# Nanobody edits against an Armatimonadota winged helix-turn-helix regulator

The target is a winged helix-turn-helix transcriptional regulator from an Armatimonadota bacterium.

Target sequence: MNTETVERVASLFGALSNPTRILIVREIIKEPLNVTAVTERLQIGQSSASQHLAVLERVGLIKVTRSGTSRIYEVRGPRVAKMVDTAEEFCIVHGLRGVPDATEMPEDV

Starting nanobody, numbered sequentially along the chain: QVQLQESGGGLVQPGGSLRLSCAASGTDIKYLFMGWYRQAPGKERELVASIGFTDTIYYAESVEGRFTISRDNVKNTLYLQMNSLKPEDTAMYYCRDFYSGSWGQGTQVTVSS

Predicted structure:
């Protein structure tokens, strides 16, 4: 694996190193959402939701498309859901010591 | 509110089979990460099998090849097919939704010779 690929993988995991962004991805896995729906489901402000969505889009975990007048966010492909699901299984099965819960990880504020 | 109800337990001879069911309400199980745990007398609960929302499946080594976890999204029900049952499989079996942390009330499986 070359250095550029390693840096891209690191950036992808960096985008997922935030509990709010993991929760946003989980909601978008269920169905494509606009920013208003994200704010309602996660109970966060629009500015915060937009910033998190931008981080996820920049690394390629989600994409934005237009549906009429709305910007709709959806997962880039089924491998995004598989990645999150596999990480959750790993934590559940192995009970990893030192894996923080949502209350121990600071949000990007 | 997620509610889980197990059924299908019973008394069976070694080598027999049982199918456990976990009926879910209050949510759509296709978006859940769910599993089966068991607890034998005097022991801690142990994870037996789990299934993620993308069909990522885990089995404990002690049951792999004999047990099959599955779900029916139409019936909103999680299953555990248990084949080639052994006396050491005797336990109270619980289903769990990992996202809500909810447990069912459990169903007893007794394998006796």
């Amino acid at each position: 694996m070359n250095t550029e690929t390693v840096e891209r993988v690191a950036s992808l995991f960096g985008a997922l190193s935030n509990p709010t962004r993991i929760l946003i991805v989980r909601e978008i896995i269920k169905e494509p959402l606009n920013v208003t729906a994200v704010t309602e489901r996660l109970q966060i402000g629009q500015s915060s939701a937009s910033q998190h969505l931008a981080v996820l889009e920049r690394v390629g975990l989600i994409k934005v498309t237009r549906s009429g007048t709305s910007r709709i966010y959806e997962v880039r492909g089924p491998r995004v859901a598989k990645m999150v699901d596999t990480a959750e299984e790993f934590c559940i099965v192995h009970g990893l010591r030192g894996v923080p819960d949502a209350t121990e990880m600071p949000e990007d504020v | 509110q997620v509610q889980l109800q197990e059924s299908g337990g019973g008394l069976v001879q070694p080598g027999g089979s049982l199918r456990l069911s976990c009926a879910a309400s209050g949510t759509d199980i296709k978006y859940l990460f769910m599993g089966w745990y068991r607890q034998a007398p005097g022991k801690e609960r142990e994870l037996v099998a789990s299934i993620g929302f993308t069909d990522t499946i885990y089995y404990a080594e002690s049951v792999e090849g004999r047990f099959t976890i599955s779900r029916d999204n139409v019936k909103n029900t999680l299953y555990l097919q248990m084949n080639s049952l052994k006396p050491e499989d005797t336990a109270m079996y619980y289903c769990r939704d990992f996202y809500s942390g909810s447990w069912g009330q459990g169903t007893q499986v007794t394998v006796s010779s």

All structures and outcomes are computed rather than measured, with effects on binding inferred from how well each predicted complex scores.

## The binder loops along the target helices

Design 1 changes Y to R at position 31 in CDR1 and Y to F at position 99 in CDR3, and it underperforms the starting nanobody by a wide margin in silico. Originally, binder Y31 rests against target K30, while Y99 contacts target R26 and E88 and hydrogen bonds to the latter. The variant has no reliable pose. Arginine may be repelled by K30, and phenylalanine lacks the hydroxyl for a side-chain hydrogen bond.

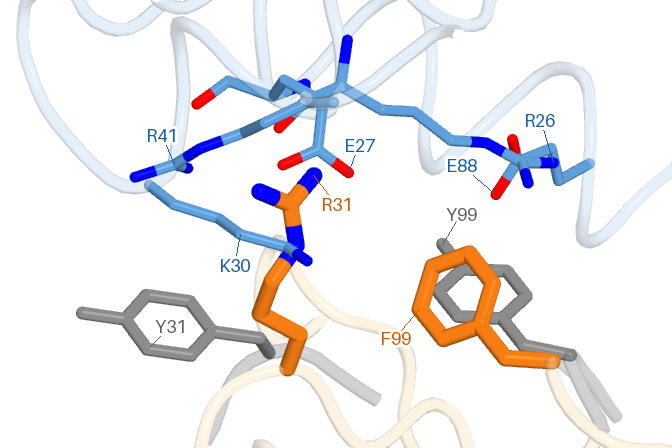
Y to R at position 31 and Y to F at position 99, overlaid on the earlier pose near target R26, K30 and E88, with old side chains gray, new ones orange and target residues blue. Only one of the repeated predictions is pictured each time, with dashes for its possible hydrogen bonds; only those that persist from model to model count as bonds in the text.

Design 2, with T to K at position 54 in CDR2 and Y to S at position 99, is far inferior by the score. Binder T54 fits against target A81, K82 and D85, hydrogen bonding to D85 through both backbone and side chain. The variant cannot be placed with confidence. A long, positive lysine may sit poorly beside K82, and serine gives up the ring that meets target R26.

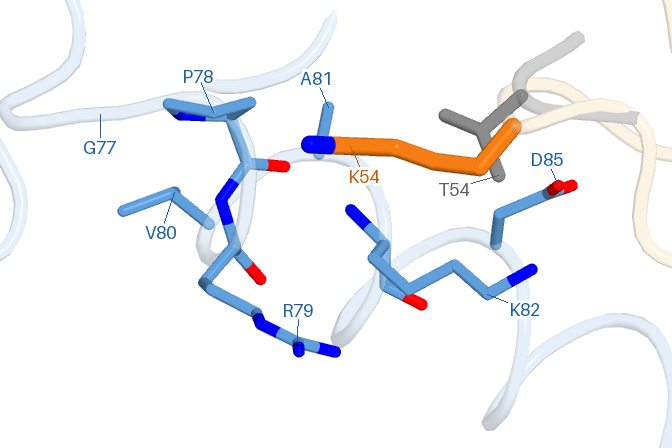
T to K at position 54, overlaid on the earlier pose near target A81, K82 and D85.

Design 3 makes F to L at position 33 in CDR1 and Y to F at position 58 in CDR2, and it underperforms in silico. Binder F33 lies across target D85, E88, E89 and I92, and Y58 meets target E89 and V93. With the new pose uncertain, the contacts do not show which edit is responsible.

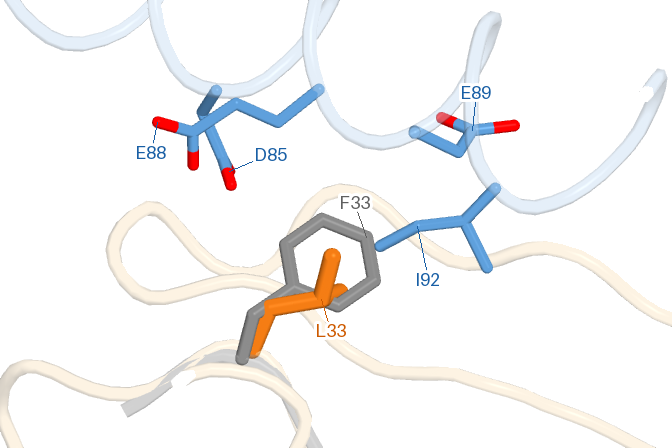
F to L at position 33, overlaid on the earlier pose near target D85, E88, E89 and I92.

In design 4, Y to W at both positions 31 and 99 leaves the score about level. Binder W31 keeps the contact with target K30 and adds a backbone hydrogen bond to target R26. W99 touches target L23 and R26 but loses the tyrosine's hydrogen bond to E88. These changes may offset each other, and the starting nanobody remains the running best.

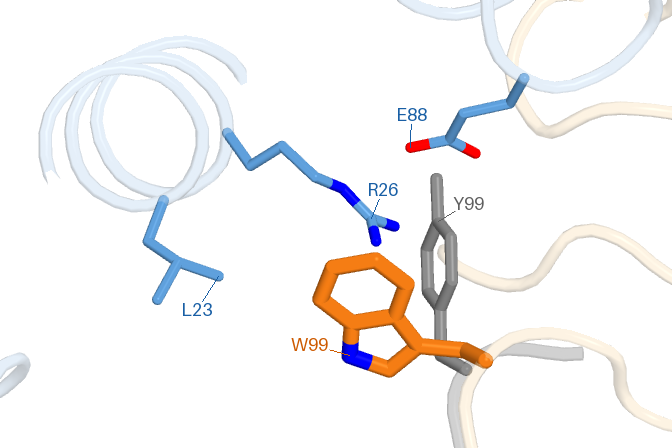
Y to W at position 99, with target L23, R26 and E88.

With G to F at position 52 and F to Y at position 53, both in CDR2, design 5 is inferior by the score. Binder G52 only grazes target D85. F53 sits against target I29, A81, V84 and D85, its backbone hydrogen bonded to D85. No dependable pose emerges, perhaps because a ring at 52 crowds the helix or a hydroxyl at 53 suits the largely nonpolar patch poorly.

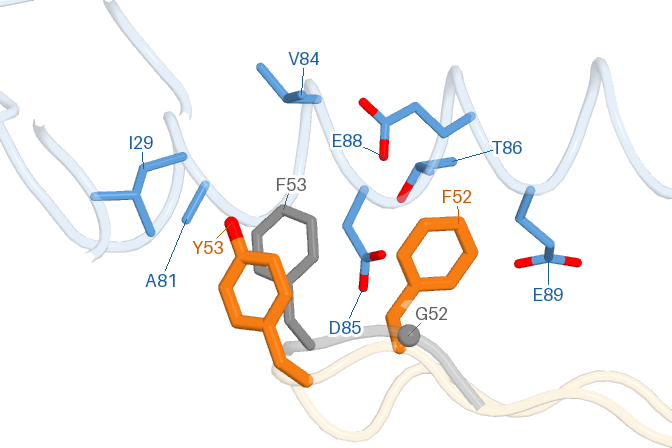
G to F at position 52 and F to Y at position 53, overlaid on the earlier pose near target I29, A81, V84 and D85.

## The helix face from K82 to I92

Design 6 combines T to I at position 56 in CDR2 with F to Y at position 98 in CDR3, and it outperforms the starting nanobody in silico. Binder T56 hydrogen bonds to target K82 and D85 and touches E89. I56 trades those bonds for packing against target K82, D85, T86 and E89, plausibly using the carbon portions of these polar side chains. Binder T54 also gains a backbone hydrogen bond to K82, while Y98 meets target I92 as F98 does. Neither edit is tested alone, and both carry forward in the new running best.

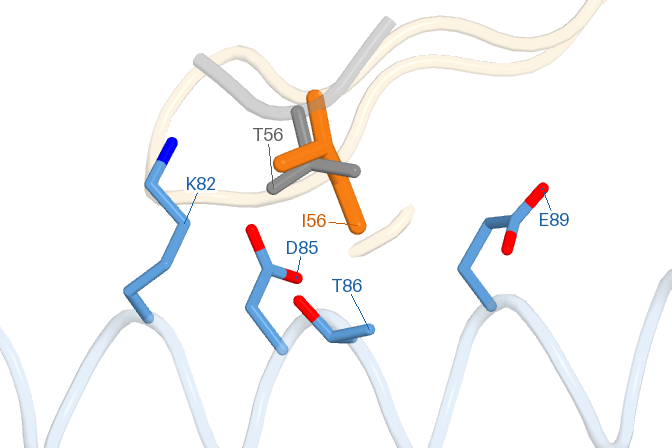
T to I at position 56, with target K82, D85, T86 and E89.

Design 7 introduces Y to W at positions 31 and 98 and scores on a par with the running best. Binder W31 again retains target K30 and adds the backbone bond to R26, and W98 takes over the contact with target I92. The larger rings appear to be tolerated, but neither is kept.

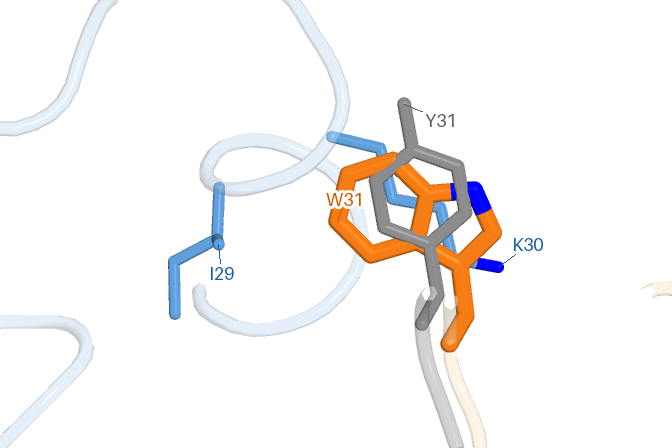
Y to W at position 31, with target I29 and K30.

F to W at position 33 and Y to E at position 98 make design 8 far inferior by the score. In the running best, both binder rings touch target I92, and F33 also meets target E88 and E89. The variant's placement is uncertain. Glutamate may be a poor partner for nonpolar I92, particularly with acidic residues nearby.

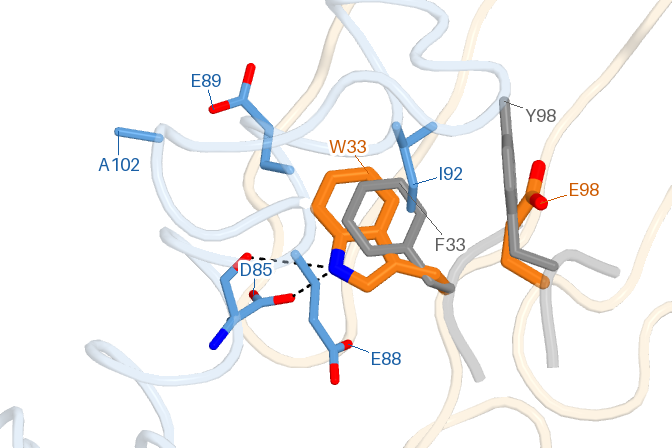
F to W at position 33 and Y to E at position 98, with target E88, E89 and I92.

Design 9 carries F to I at position 33 and F to R at position 53, and it underperforms heavily in silico. The edits remove the binder rings that meet target E88, E89 and I92 on one side and I29, A81 and D85 on the other, and no trustworthy pose results. Arginine could pair with D85 in principle, but its charge may be unwelcome beside I29 and A81.

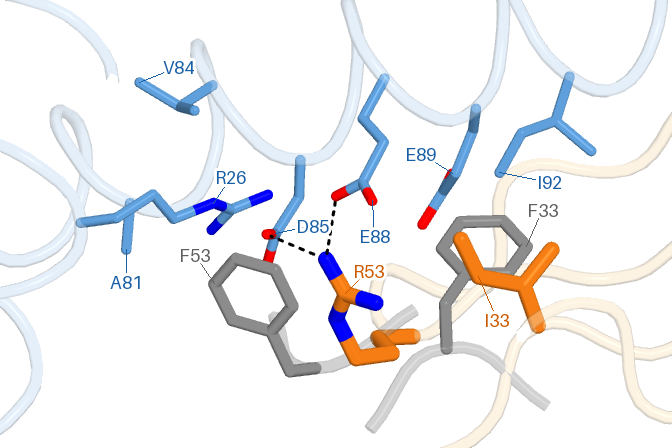
F to I at position 33 and F to R at position 53, with target A81, V84, D85, E88, E89 and I92.

## The D85 region and the edges of the site

Design 10, with F to W at position 33 and R to H at position 96 in CDR3, is inferior by the score. Binder W33 keeps the phenylalanine's contacts and adds hydrogen bonds to the backbone and side chain of target D85. R96 only brushes target A102 and T103, and H96 makes no consistent contact. The contacts do not explain the decline, which shows that extra hydrogen bonds need not mean a better design.

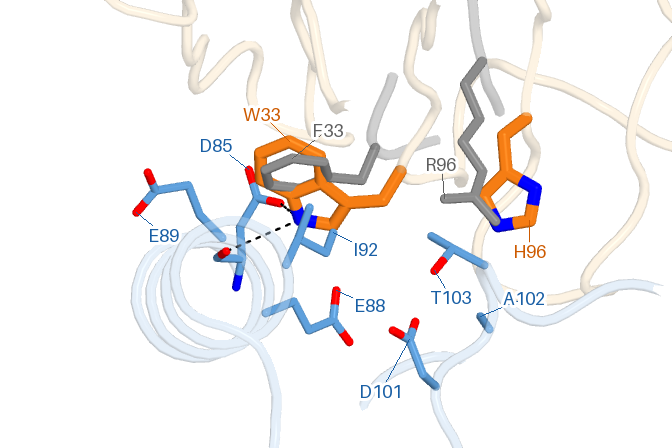
F to W at position 33 and R to H at position 96, with target D85, E88, E89, I92 and D101 to T103.

Design 11 pairs Y to F at position 31 with G to S at position 52 and underperforms the running best in silico. Binder F31 still touches target K30 and gains a backbone bond to R26. S52 hydrogen bonds to target D85, which glycine only skims. However, binder F53 loses its backbone bond to D85 and F33 loses contact with target E88, suggesting that even a small side chain at 52 may disturb its neighbors.

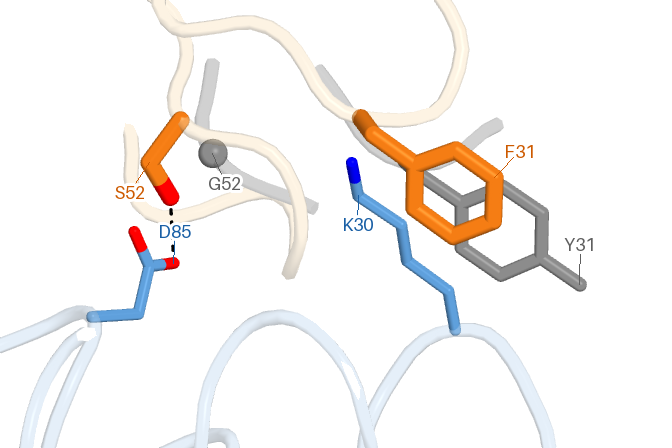
Y to F at position 31 and G to S at position 52, with target K30 and D85.

After I to T at position 56 and Y to A at position 98, design 12 is inferior by the score. Binder T56 recovers its hydrogen bonds to target K82 and D85 but gives up the isoleucine's broader packing, and A98 scarcely reaches target I92. The restored bonds apparently do not make up for the packing lost at the two sites.

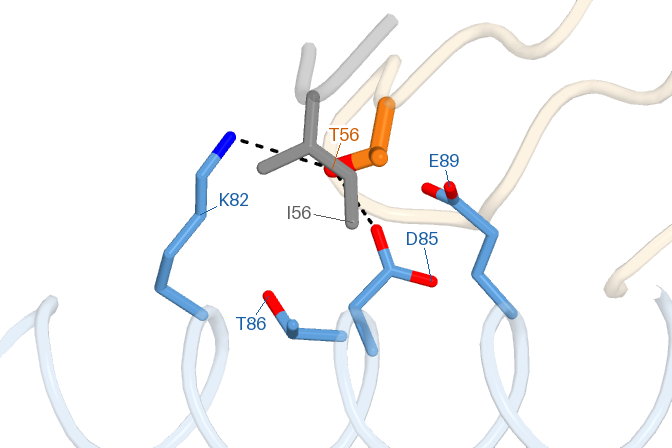
I to T at position 56, with target K82, D85, T86 and E89.

In design 13, Y to Q at position 31 and R to L at position 96 lead to severe underperformance in silico. The edits replace the binder ring against target K30 and the arginine that lightly touches target A102 and T103. The complex is not confidently modelled. Losing the ring may matter, as may losing a positive charge near target D101.

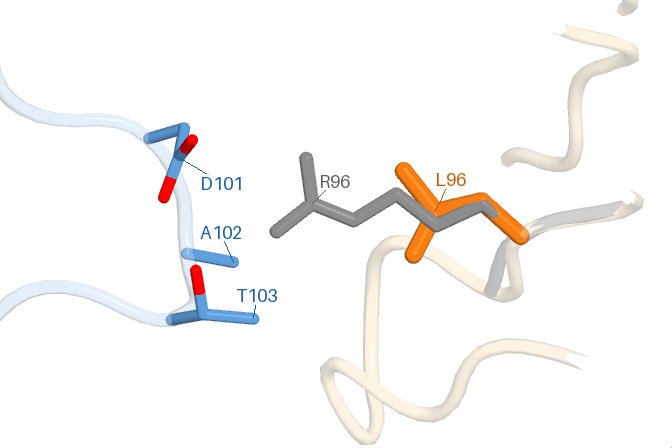
R to L at position 96, overlaid on the earlier pose near target D101, A102 and T103.

Design 14 changes Y to D at position 31 and Y to Q at position 99, and it is far inferior by the score. In the running best, binder Y31 lies against target K30, while Y99 only skims target R26. The variant finds no convincing pose, although aspartate could complement the lysine's charge. This basic edge may favor broad rings over smaller polar groups.

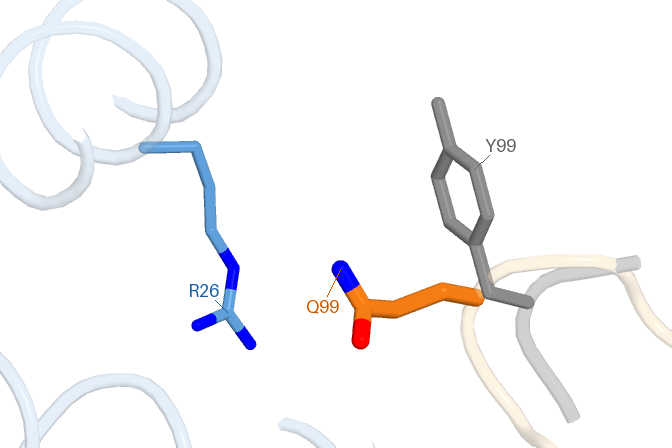
Y to Q at position 99, with target R26.

## The surface around R26 and I29

With Y to W at position 31 and L to N at position 32 in CDR1, design 15 is superior by the score. Binder W31 extends the tyrosine's contact with target K30 to I29 and forms the backbone bond to R26. Neither L32 nor N32 contacts the target consistently. Since W31 brings no net gain in designs 4 and 7, N32 may help indirectly through loop shape, though it is not tested alone. This design becomes the running best.

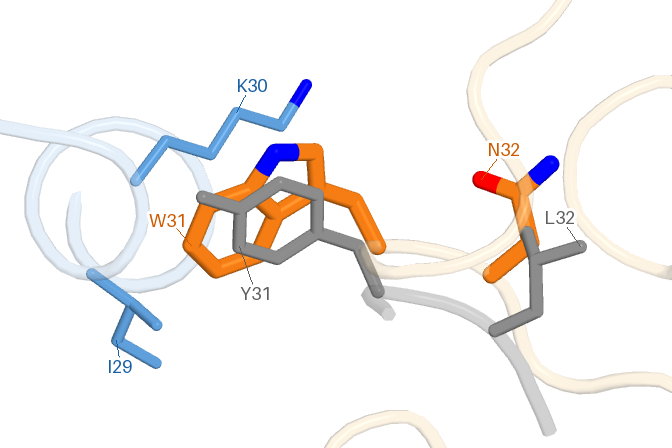
Y to W at position 31 and L to N at position 32, with target I29 and K30.

Design 16 makes F to G at position 33 and Y to W at position 99, and it outperforms the running best in silico. Binder G33 gives up the ring's contacts with target E88, E89 and I92. W99 rests against target R26, whereas Y99 only brushes E27 and K30. The pose shifts, and binder S50 gains a hydrogen bond to target E89. Removing the side chain at 33 may let the nanobody settle differently, and an indole suits the flat, positive end of an arginine. Both edits carry forward, with their separate effects unresolved.

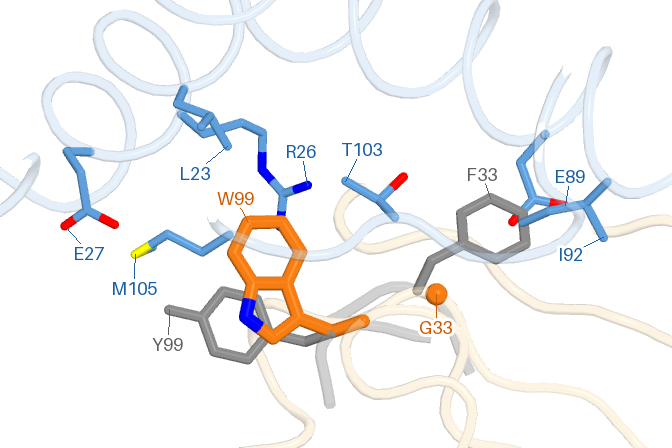
F to G at position 33 and Y to W at position 99, with target R26, E27, E89 and I92.

Design 17, with F to D at position 53 and T to P at position 54, underperforms sharply in silico. In the running best, binder F53 contacts target R26, I29, V84 and D85, T54 hydrogen bonds to target K82 and D85, and both backbones bond to D85. The variant has no well-defined pose. Aspartate probably clashes in charge with D85, and proline lacks both threonine's hydroxyl and a backbone NH.

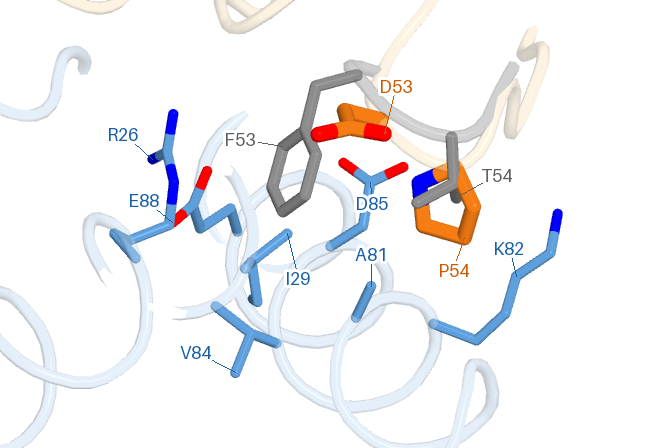
F to D at position 53 and T to P at position 54, overlaid on the earlier pose near target R26, I29, K82, V84 and D85.

## The resulting interface

Design 16 is the best overall, carrying W31, N32, G33, I56, Y98 and W99. It is far superior to the starting nanobody by the score, and its predicted interface is moderately confident.

Final sequence: QVQLQESGGGLVQPGGSLRLSCAASGTDIKWNGMGWYRQAPGKERELVASIGFTDIIYYAESVEGRFTISRDNVKNTLYLQMNSLKPEDTAMYYCRDYWSGSWGQGTQVTVSS

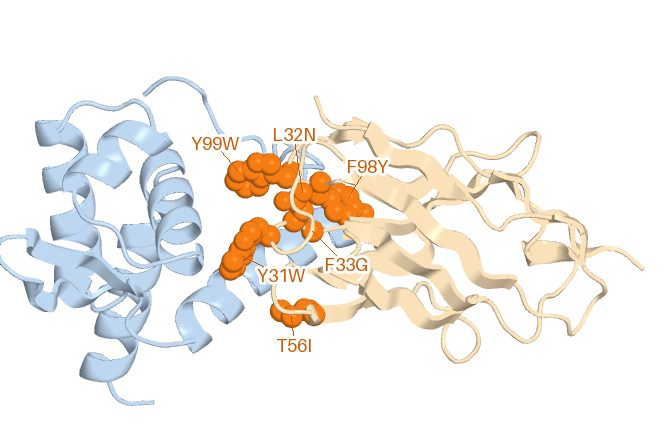
The final complex, with the target pale blue, the binder pale orange and side chains that differ from the start as orange spheres.

The predictions favor a binder whose CDR2 lies closely along the target helix that carries K82, D85 and E89. Binder F53 supplies a nonpolar ring against target R26, I29 and V84 and a backbone bond to D85, while the small, polar T54 hydrogen bonds to K82 and D85. Binder I56 adds branched nonpolar packing against target D85, T86 and E89. Binder S50 and the backbone of G52 hydrogen bond to E89.

Around this center, the predictions favor aromatic residues: binder W31 at target K30, W99 at R26 and Y98 at I92. Binder L47 and Y58 cover target V93, and R96 forms a salt bridge with target D101. Binder position 33 needs no side chain in the final pose, at least alongside W99.

Because every edit is tested in a pair, the cautions are tentative. The predictions disfavor a side chain at binder position 52, charged replacements at 53, lysine or proline at 54, and loss of the arginine at 96. They also disfavor giving up the aromatic ring at 31, 98 or 99.